Client: Which surface does the binder cover? My target is an archaeal HTH arsR-type domain-containing protein, and my binder is a 65-residue minibinder.

Target sequence: MEELNLLERHLKILKLLEREGSMGIMRISQITEIPPHRVRYSLRVLETEGMITATPEGAKIIGNLNEFYKNLKEKIEETSVRLEEIKKLLDSSK

Starting binder: MTPEQVAMVRIITRDYFGLQGQPSEAEALAFVVADAKKNFPDFDDEADVPIVRRLVAEKYAEINS

Folding the sequences together gives this model.
């Protein structure tokens, strides 16, 4: 669940930057309501992965959004399959 | 502060100066102290803020040189 929360946070930030362009940590925090230290962490991770870069106006997307979205969709599908397996184990009474 | 905590503060400082969009030194100090407190539950203002101030000042000077 923590892994999905992190992916959701990254997605929210990327969608905002895709829509609005370059933006700094504090403005991202204000708009998304994500605490500033979590925004900083997510932007650092995204920068390390090559998805964003620093500019004088803040963070800007430079990476392949389609690849990021594809990987996220695959993670969502994998999680959905795993949850269904867990539900079957729970319903297995005997 | 331990060497690991100093390294973390340097990362937080770099991130803020790079990703905020050219903040003032005072804005950076306030942010980095607040962010460090989220990472170090035993953060001691009297002992640790002077260290953070020096690290922020070093990065600010580096960027503006």
């Amino acid at each position: 669940m923590e892994e999905l929360n992190l992916l959701e946070r990254h997605l929210k930030i990327l969608k905002l930057l895709e829509r609005e362009g370059s933006m700094g940590i504090m403005r991202i925090s204000q708009i998304t309501e994500i605490p500033p230290h979590r925004v900083r962490y997510s932007l650092r991770v995204l920068e390390t992965e090559g998805m964003i870069t620093a500019t004088p106006e803040g963070a800007k997307i430079i990476g392949n959004l389609n690849e990021f979205y594809k990987n996220l969709k695959e993670k969502i599908e994998e999680t959905s399959v795993r949850l269904e397996e867990i539900k079957k184990l729970l319903d297995s009474s005997k | 502060m331990t060497p690991e905590q100093v390294a973390m503060v340097r990362i937080i400082t770099r991130d803020y100066f790079g990703l905020q969009g050219q903040p003032s030194e005072a804005e950076a100090l306030a942010f980095v102290v607040a962010d460090a407190k989220k990472n170090f539950p035993d953060f001691d203002d009297e002992a640790d803020v002077p260290i953070v101030r020096r690290l922020v000042a070093e990065k600010y000077a580096e960027i503006n040189s």

Consultant: It covers a patch of helices and neighboring strands and loops. The target offers hydrophobic side chains there, including Ile25, Met26 and Leu43, beside the polar His37, Arg40, Arg44 and Glu47. The binder meets them mainly with its first two helices. Every structure and binding outcome here is computed, not measured. Each step is compared with the working design, the best so far, which begins as your starting binder.

Client: Take aspartate 35 to asparagine. This second-helix residue lies against the target's His37 and Arg40 and forms a salt bridge with the arginine. Where does the variant land relative to the working design?

Consultant: Far below it in the prediction, with no reliable bound arrangement. Asparagine keeps roughly the shape but lacks the charge, so the salt bridge probably matters.

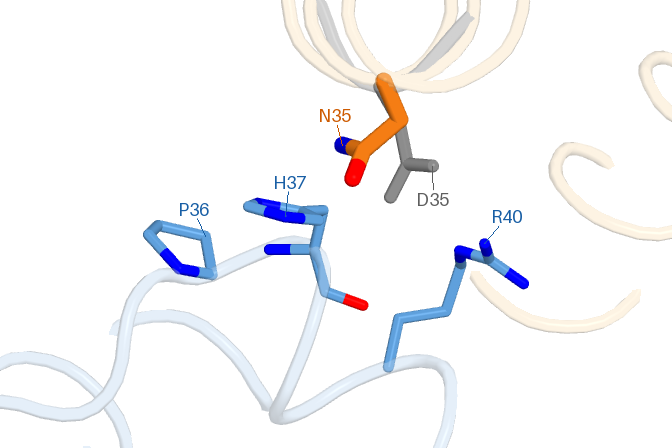
Aspartate 35 to asparagine, overlaid on the earlier pose, with the old side chain gray, the new one orange, and target Pro36, His37 and Arg40 blue. Here and below, any dashes link polar atoms that lie close in one sampled model; the text follows the consensus of the predictions, so the two can differ.

Client: Next are glycine 18 to threonine, aspartate 35 to tyrosine and lysine 38 to leucine. Gly18 grazes the target's Ala54 and Thr55, Asp35 pairs with its Arg40, and Lys38 rests on its His37. What is the expected outcome?

Consultant: Binding is likely much impaired, and the placement is uncertain. Losing the charge at 35 could explain it again, but the three mutations cannot be separated.

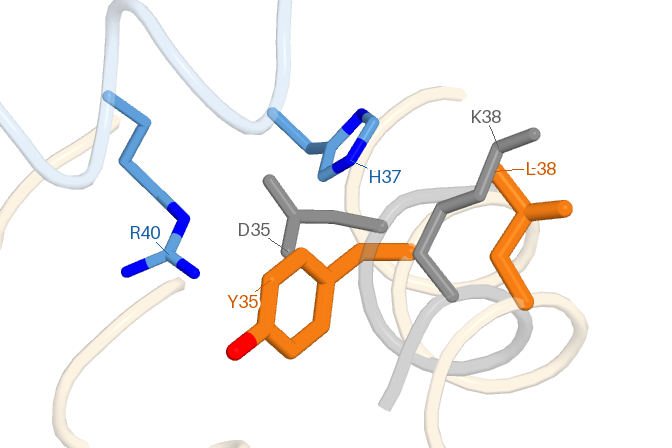
Aspartate 35 to tyrosine and lysine 38 to leucine, overlaid on the earlier pose by target His37 and Arg40.

Client: Would glutamine 20 to lysine help or hurt? The glutamine touches the target's Gly24 and Met26 and hydrogen-bonds to the backbone of its Ile25 and Met26.

Consultant: It is predicted to hurt badly, leaving no dependable pose. Glutamine's amide can both donate and accept hydrogen bonds, while lysine's charged tip only donates, which may not suit that backbone.

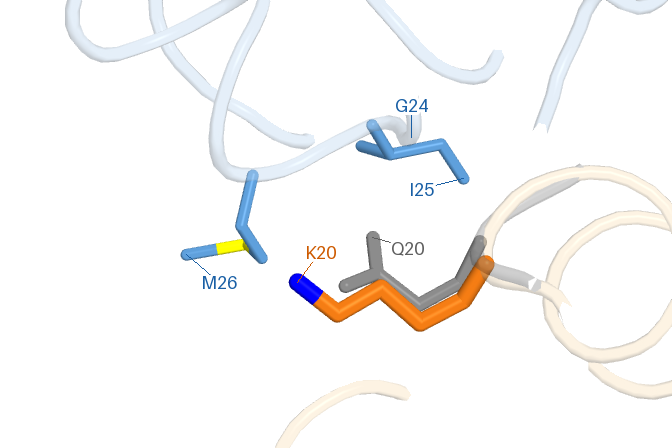
Glutamine 20 to lysine, overlaid on the earlier pose by target Gly24, Ile25 and Met26.

Client: Consider isoleucine 12 to lysine, glutamine 22 to methionine and phenylalanine 31 to isoleucine. Ile12 meets the target's Arg40, Gln22 brushes its Pro56, and Phe31 contacts its Ile25, Met26, Pro36 and Arg40. Where does this land?

Consultant: Far below the working design as modelled, without a convincing complex. Lysine may repel the target's Arg40, and beta-branched isoleucine may fit poorly at 31, but neither is tested alone.

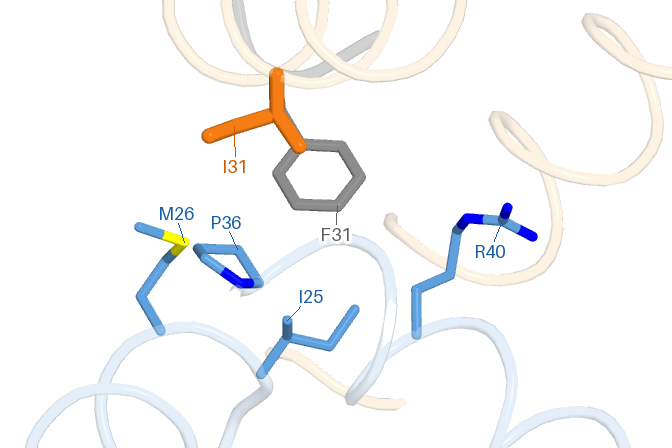
Phenylalanine 31 to isoleucine, overlaid on the earlier pose by target Ile25, Met26, Pro36 and Arg40.

Client: What should I expect from aspartate 15 to tryptophan? This first-helix aspartate forms salt bridges with the target's Arg40 and Arg44, though it also sits near the like-charged Glu47.

Consultant: Likely a severe loss of binding, with no trustworthy placement. A bulky, neutral ring cannot replace the charge pairing with those arginines, which is a plausible cause.

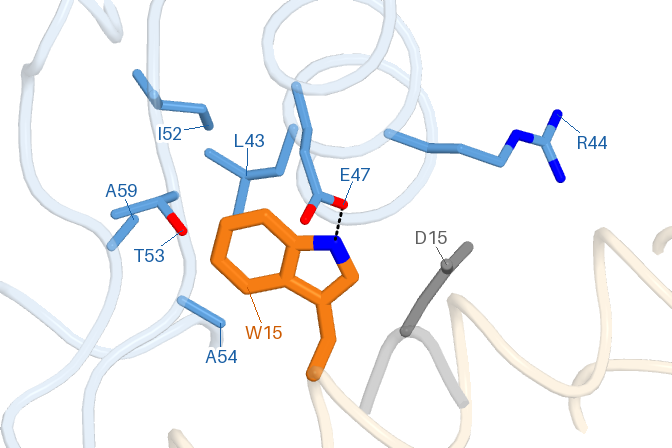
Aspartate 15 to tryptophan, with target residues including Leu43, Arg44 and Glu47.

Client: Does leucine 19 to methionine help or hurt? The leucine nestles among the target's Ile25, Leu43 and Ala54.

Consultant: It hurts greatly in the prediction, and the pose becomes unreliable. Both residues are hydrophobic, so the contacts offer no clear explanation. Perhaps a slender, flexible chain fills this spot less well.

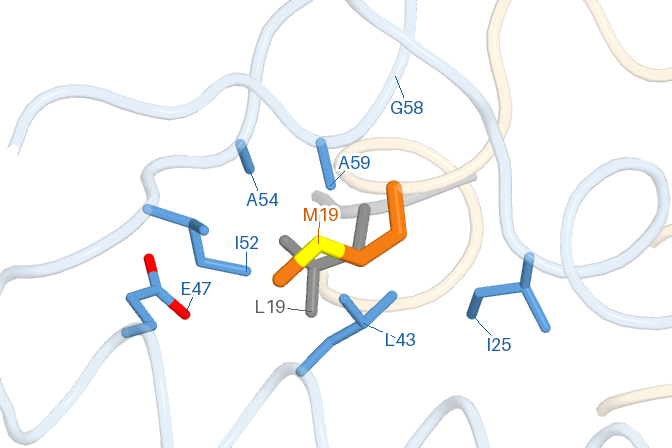
Leucine 19 to methionine, with target residues including Ile25, Leu43 and Ala54.

Client: Now isoleucine 11 to tyrosine, isoleucine 12 to serine and lysine 38 to leucine. The original residues lean on the target's Arg44, Arg40 and His37, respectively. Where does that variant fall?

Consultant: Below the working design, by prediction, with its position on the target unresolved. Serine may give up useful hydrophobic contact with the stem of the target's Arg40, though any of the mutations could contribute.

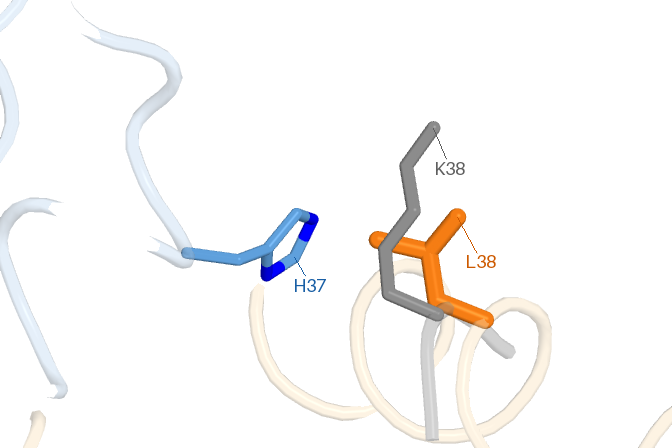
Lysine 38 to leucine, with target His37.

Client: Give me the expected outcome of aspartate 15 to serine, at the residue bridging the target's Arg40 and Arg44.

Consultant: Likely much impaired, with no credible docking. A small polar residue fares poorly here just as a large aromatic one does, which points to the missing negative charge.

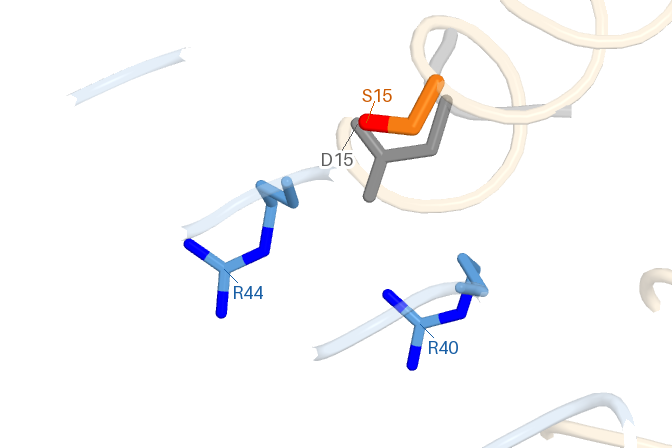
Aspartate 15 to serine, overlaid on the earlier pose by target Arg40 and Arg44.

Client: Would isoleucine 12 to lysine, glutamine 20 to glutamate and lysine 38 to arginine help or hurt? The original residues meet the target's Arg40, its Ile25 and Met26 backbone, and its His37, respectively.

Consultant: Together they are expected to hurt a great deal, and no pose is convincing. Glutamate loses the amide's hydrogen-bond donor, and lysine brings positive charge toward the target's Arg40. Either might contribute, as might the arginine at 38.

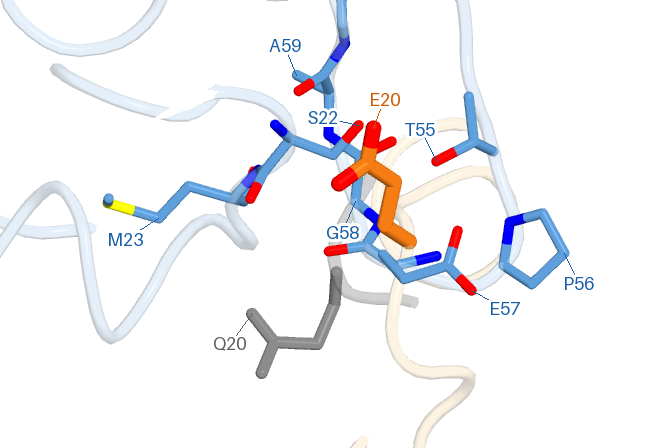
Glutamine 20 to glutamate, overlaid on the earlier pose, with target residues including Met23, Pro56 and Glu57.

Client: Where does phenylalanine 31 to arginine land? The ring spans the target's Ile25, Met26, Pro36 and Arg40.

Consultant: Far below the working design in the model, again lacking a dependable placement. A positive charge probably suits neither those hydrophobic residues nor the target's arginine.

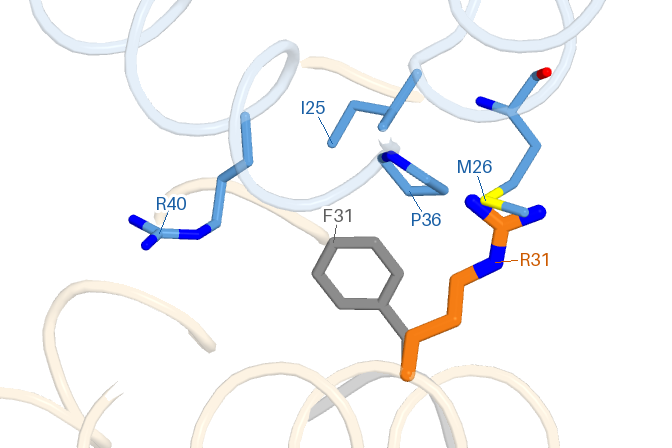
Phenylalanine 31 to arginine, overlaid on the earlier pose by target Ile25, Met26, Pro36 and Arg40.

Client: What is expected of glutamine 22 to asparagine? This loop residue only skims the target's Pro56.

Consultant: Binding is likely comparable. Asparagine makes the same glancing contact, so side-chain length seems to matter little here. No mutation has been kept so far, and the working design is still the starting binder.

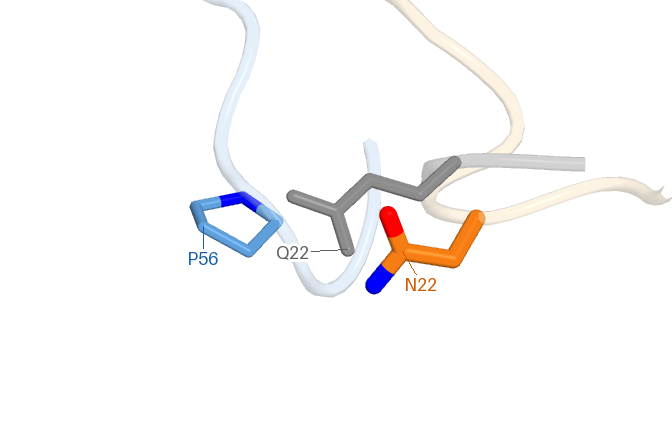
Glutamine 22 to asparagine, with target Pro56.

Client: Does lysine 38 to alanine help or hurt? The lysine sits on the second helix against the target's His37.

Consultant: It is predicted to help, and it joins the working design. Alanine still touches that histidine, and the binder's Asp15 is no longer close to the target's Glu47. Shedding a long, positive side chain near a positively charged patch may ease the fit. The earlier leucine also removes that charge, but only alongside other mutations, so charge and size remain hard to tell apart.

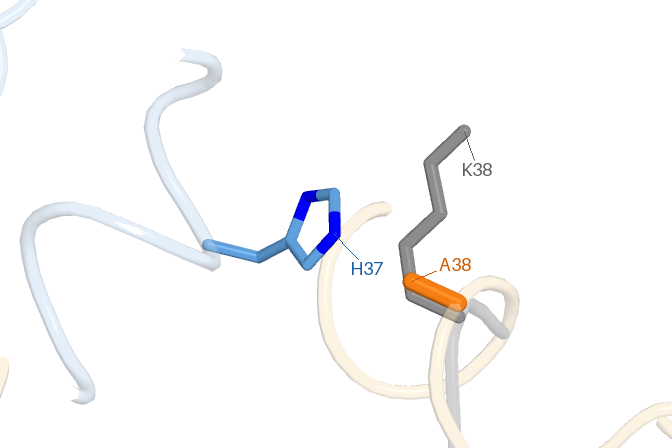
Lysine 38 to alanine, with target His37.

Client: With Ala38 in place, where does phenylalanine 31 to leucine land? The ring still touches the target's Ile25, Met26, Pro36 and Arg40.

Consultant: Far above the working design in the prediction, so it is carried forward. Of those residues, leucine touches only Met26, but the binder's Tyr16 now reaches the target's Ile25 and Arg40. The smaller side chain may make room for that tyrosine, apparently outweighing the return of binder Asp15 toward target Glu47 and the lost contact of binder Gln20 with target Gly24. Leucine stays nonpolar, unlike arginine, and suits a helix better than isoleucine, whose own effect is unknown.

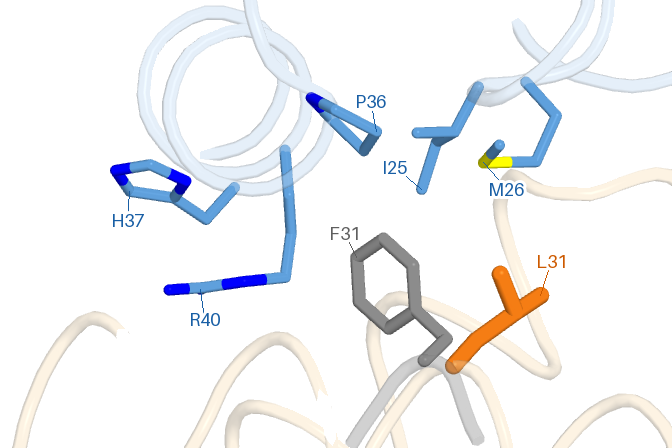
Phenylalanine 31 to leucine, with target Ile25, Met26, Pro36, His37 and Arg40.

Client: Then what is the expected result of tyrosine 16 to leucine, given that the tyrosine now lies against the target's Ile25 and Arg40?

Consultant: Binding is likely impaired, so Tyr16 stays. Leucine reaches both of the same residues, but a flat aromatic ring probably covers them better and can interact favorably with arginine's positive charge.

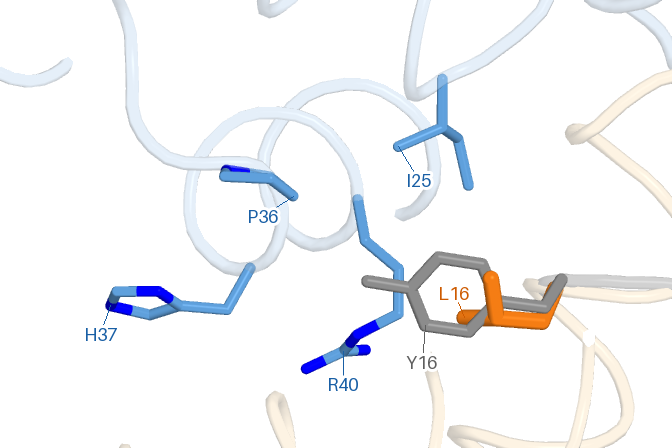
Tyrosine 16 to leucine, with target Ile25, Pro36, His37 and Arg40.

Client: Would glycine 18 to alanine, leucine 19 to phenylalanine and asparagine 64 to histidine help or hurt? Gly18 grazes the target's Ala54 and Thr55. Leu19 now contacts its Ile25, Leu43, Ala54 and Ala59, with a backbone-to-backbone hydrogen bond to Ile25. Asn64, on the third helix, has no lasting contact with the target.

Consultant: They are predicted to help, and all three enter the working design. Phe19 keeps the leucine's contacts and adds the target's Glu47 and Ile52. The binder's Arg14 gains a salt bridge to that glutamate, while the binder's Asp15 is no longer near it. Ala18 still touches only lightly, and His64 makes no steady contact. A rigid ring may fill the site better than leucine or methionine, and alanine may stabilize the helix, but the credit belongs to the set.

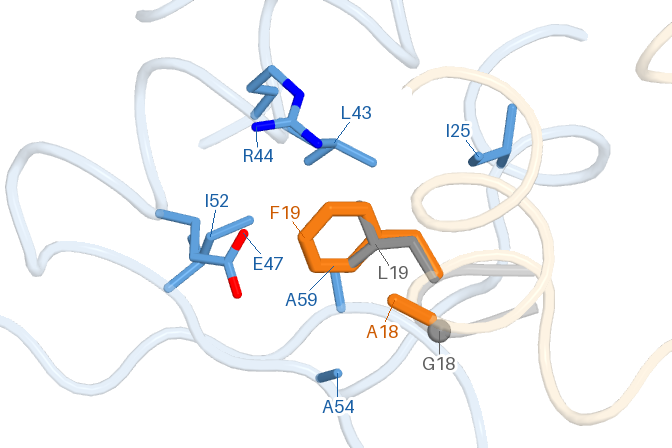
Leucine 19 to phenylalanine and glycine 18 to alanine, with target residues including Ile25, Leu43, Glu47 and Ile52.

Client: Where does isoleucine 11 to leucine land? The isoleucine rests against the target's Arg44.

Consultant: On par with the working design, as computed, and it is not kept. Leucine makes the same contact, suggesting that either hydrophobic shape can lie along the arginine.

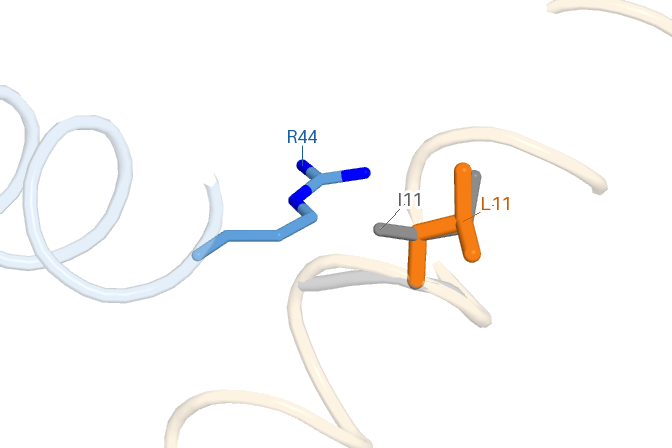
Isoleucine 11 to leucine, with target Arg44.

Client: What is the expected outcome of tyrosine 16 to phenylalanine, at the ring touching the target's Ile25 and Arg40?

Consultant: Likely comparable, so the tyrosine remains. Phenylalanine preserves both contacts. Taken with the leucine result, this suggests that the ring matters and the hydroxyl adds little.

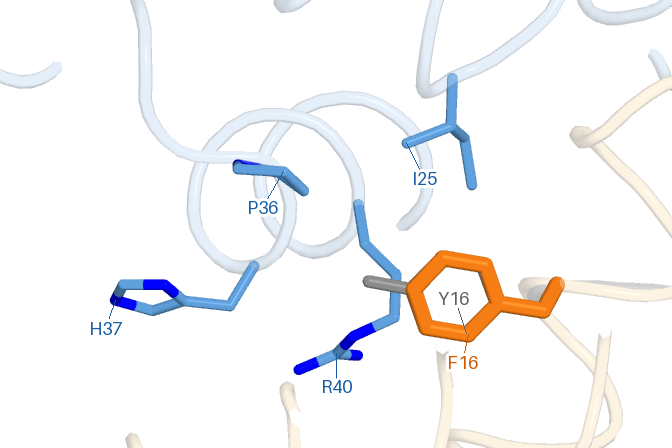
Tyrosine 16 to phenylalanine, with target Ile25, Pro36, His37 and Arg40.

Client: And would tyrosine 16 to arginine, facing that same pair of target residues, help or hurt?

Consultant: It is predicted to hurt severely and is not adopted. Arginine still meets the target's Ile25 but loses its Arg40. The binder's Gln20 also loses its hydrogen bond to the target's Ile25, and the binder's Asp35 no longer lies snugly against Arg40. Repulsion between the two arginines may unsettle the surrounding interface.

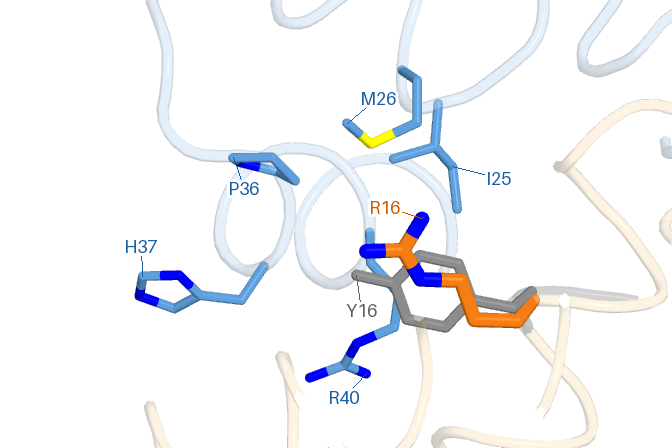
Tyrosine 16 to arginine, with target Ile25, Met26, Pro36, His37 and Arg40.

Client: Where does glutamine 22 to leucine land? In the working design, this glutamine now sits against the target's Pro56.

Consultant: On par in the prediction, so Gln22 stays. Leucine keeps the contact with no evident gain. Since asparagine is also tolerated, this loop position seems undemanding.

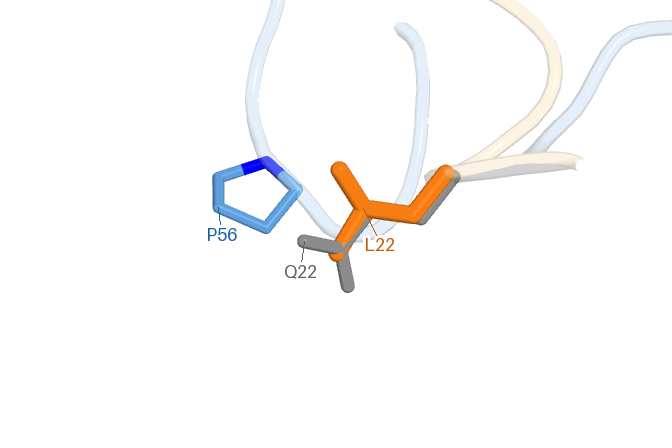
Glutamine 22 to leucine, with target Pro56.

Client: Which design is best overall?

Consultant: The one carrying lysine 38 to alanine, phenylalanine 31 to leucine, glycine 18 to alanine, leucine 19 to phenylalanine and asparagine 64 to histidine. It is predicted to bind far better than the start, and its interface is modelled with confidence.

Final binder: MTPEQVAMVRIITRDYFAFQGQPSEAEALALVVADAKANFPDFDDEADVPIVRRLVAEKYAEIHS

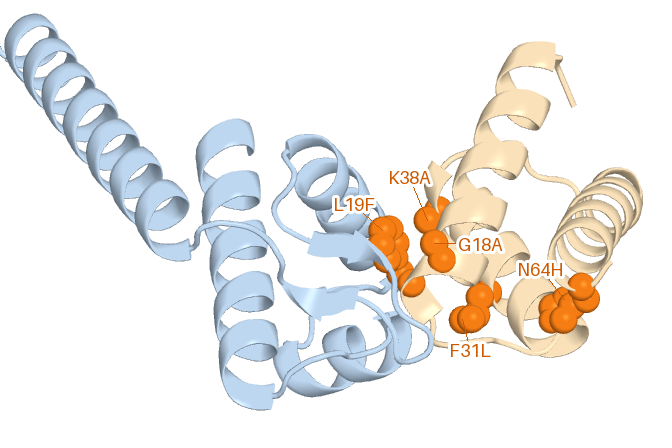
The whole final complex, with the target pale blue, the binder pale orange, and side chains that differ from the start as orange spheres.

Client: So what does this target want from a binder?

Consultant: The predictions favor aspartates at binder positions 15 and 35, the first pairing with the target's Arg40 and Arg44 and the second with Arg40. They favor glutamine at 20 for hydrogen bonds to the target's Ile25 and Met26 backbone, and an aromatic ring at 16 against its Ile25 and Arg40. Leucine at 31 meets the target's Met26 and seems to leave that ring room, while small alanine at 38 suits its His37.

The best design also has phenylalanine at 19 among the target's Ile25, Leu43 and Ile52, and Arg14 paired with the target's Glu47, though neither contribution is isolated. Hydrophobic residues at 11 and 12 lie along the target's arginines, with leucine acceptable at 11, and position 22 allows some choice. The predictions argue against removing either aspartate's charge, putting arginine at 16 or 31, and using methionine at 19 or lysine at 20.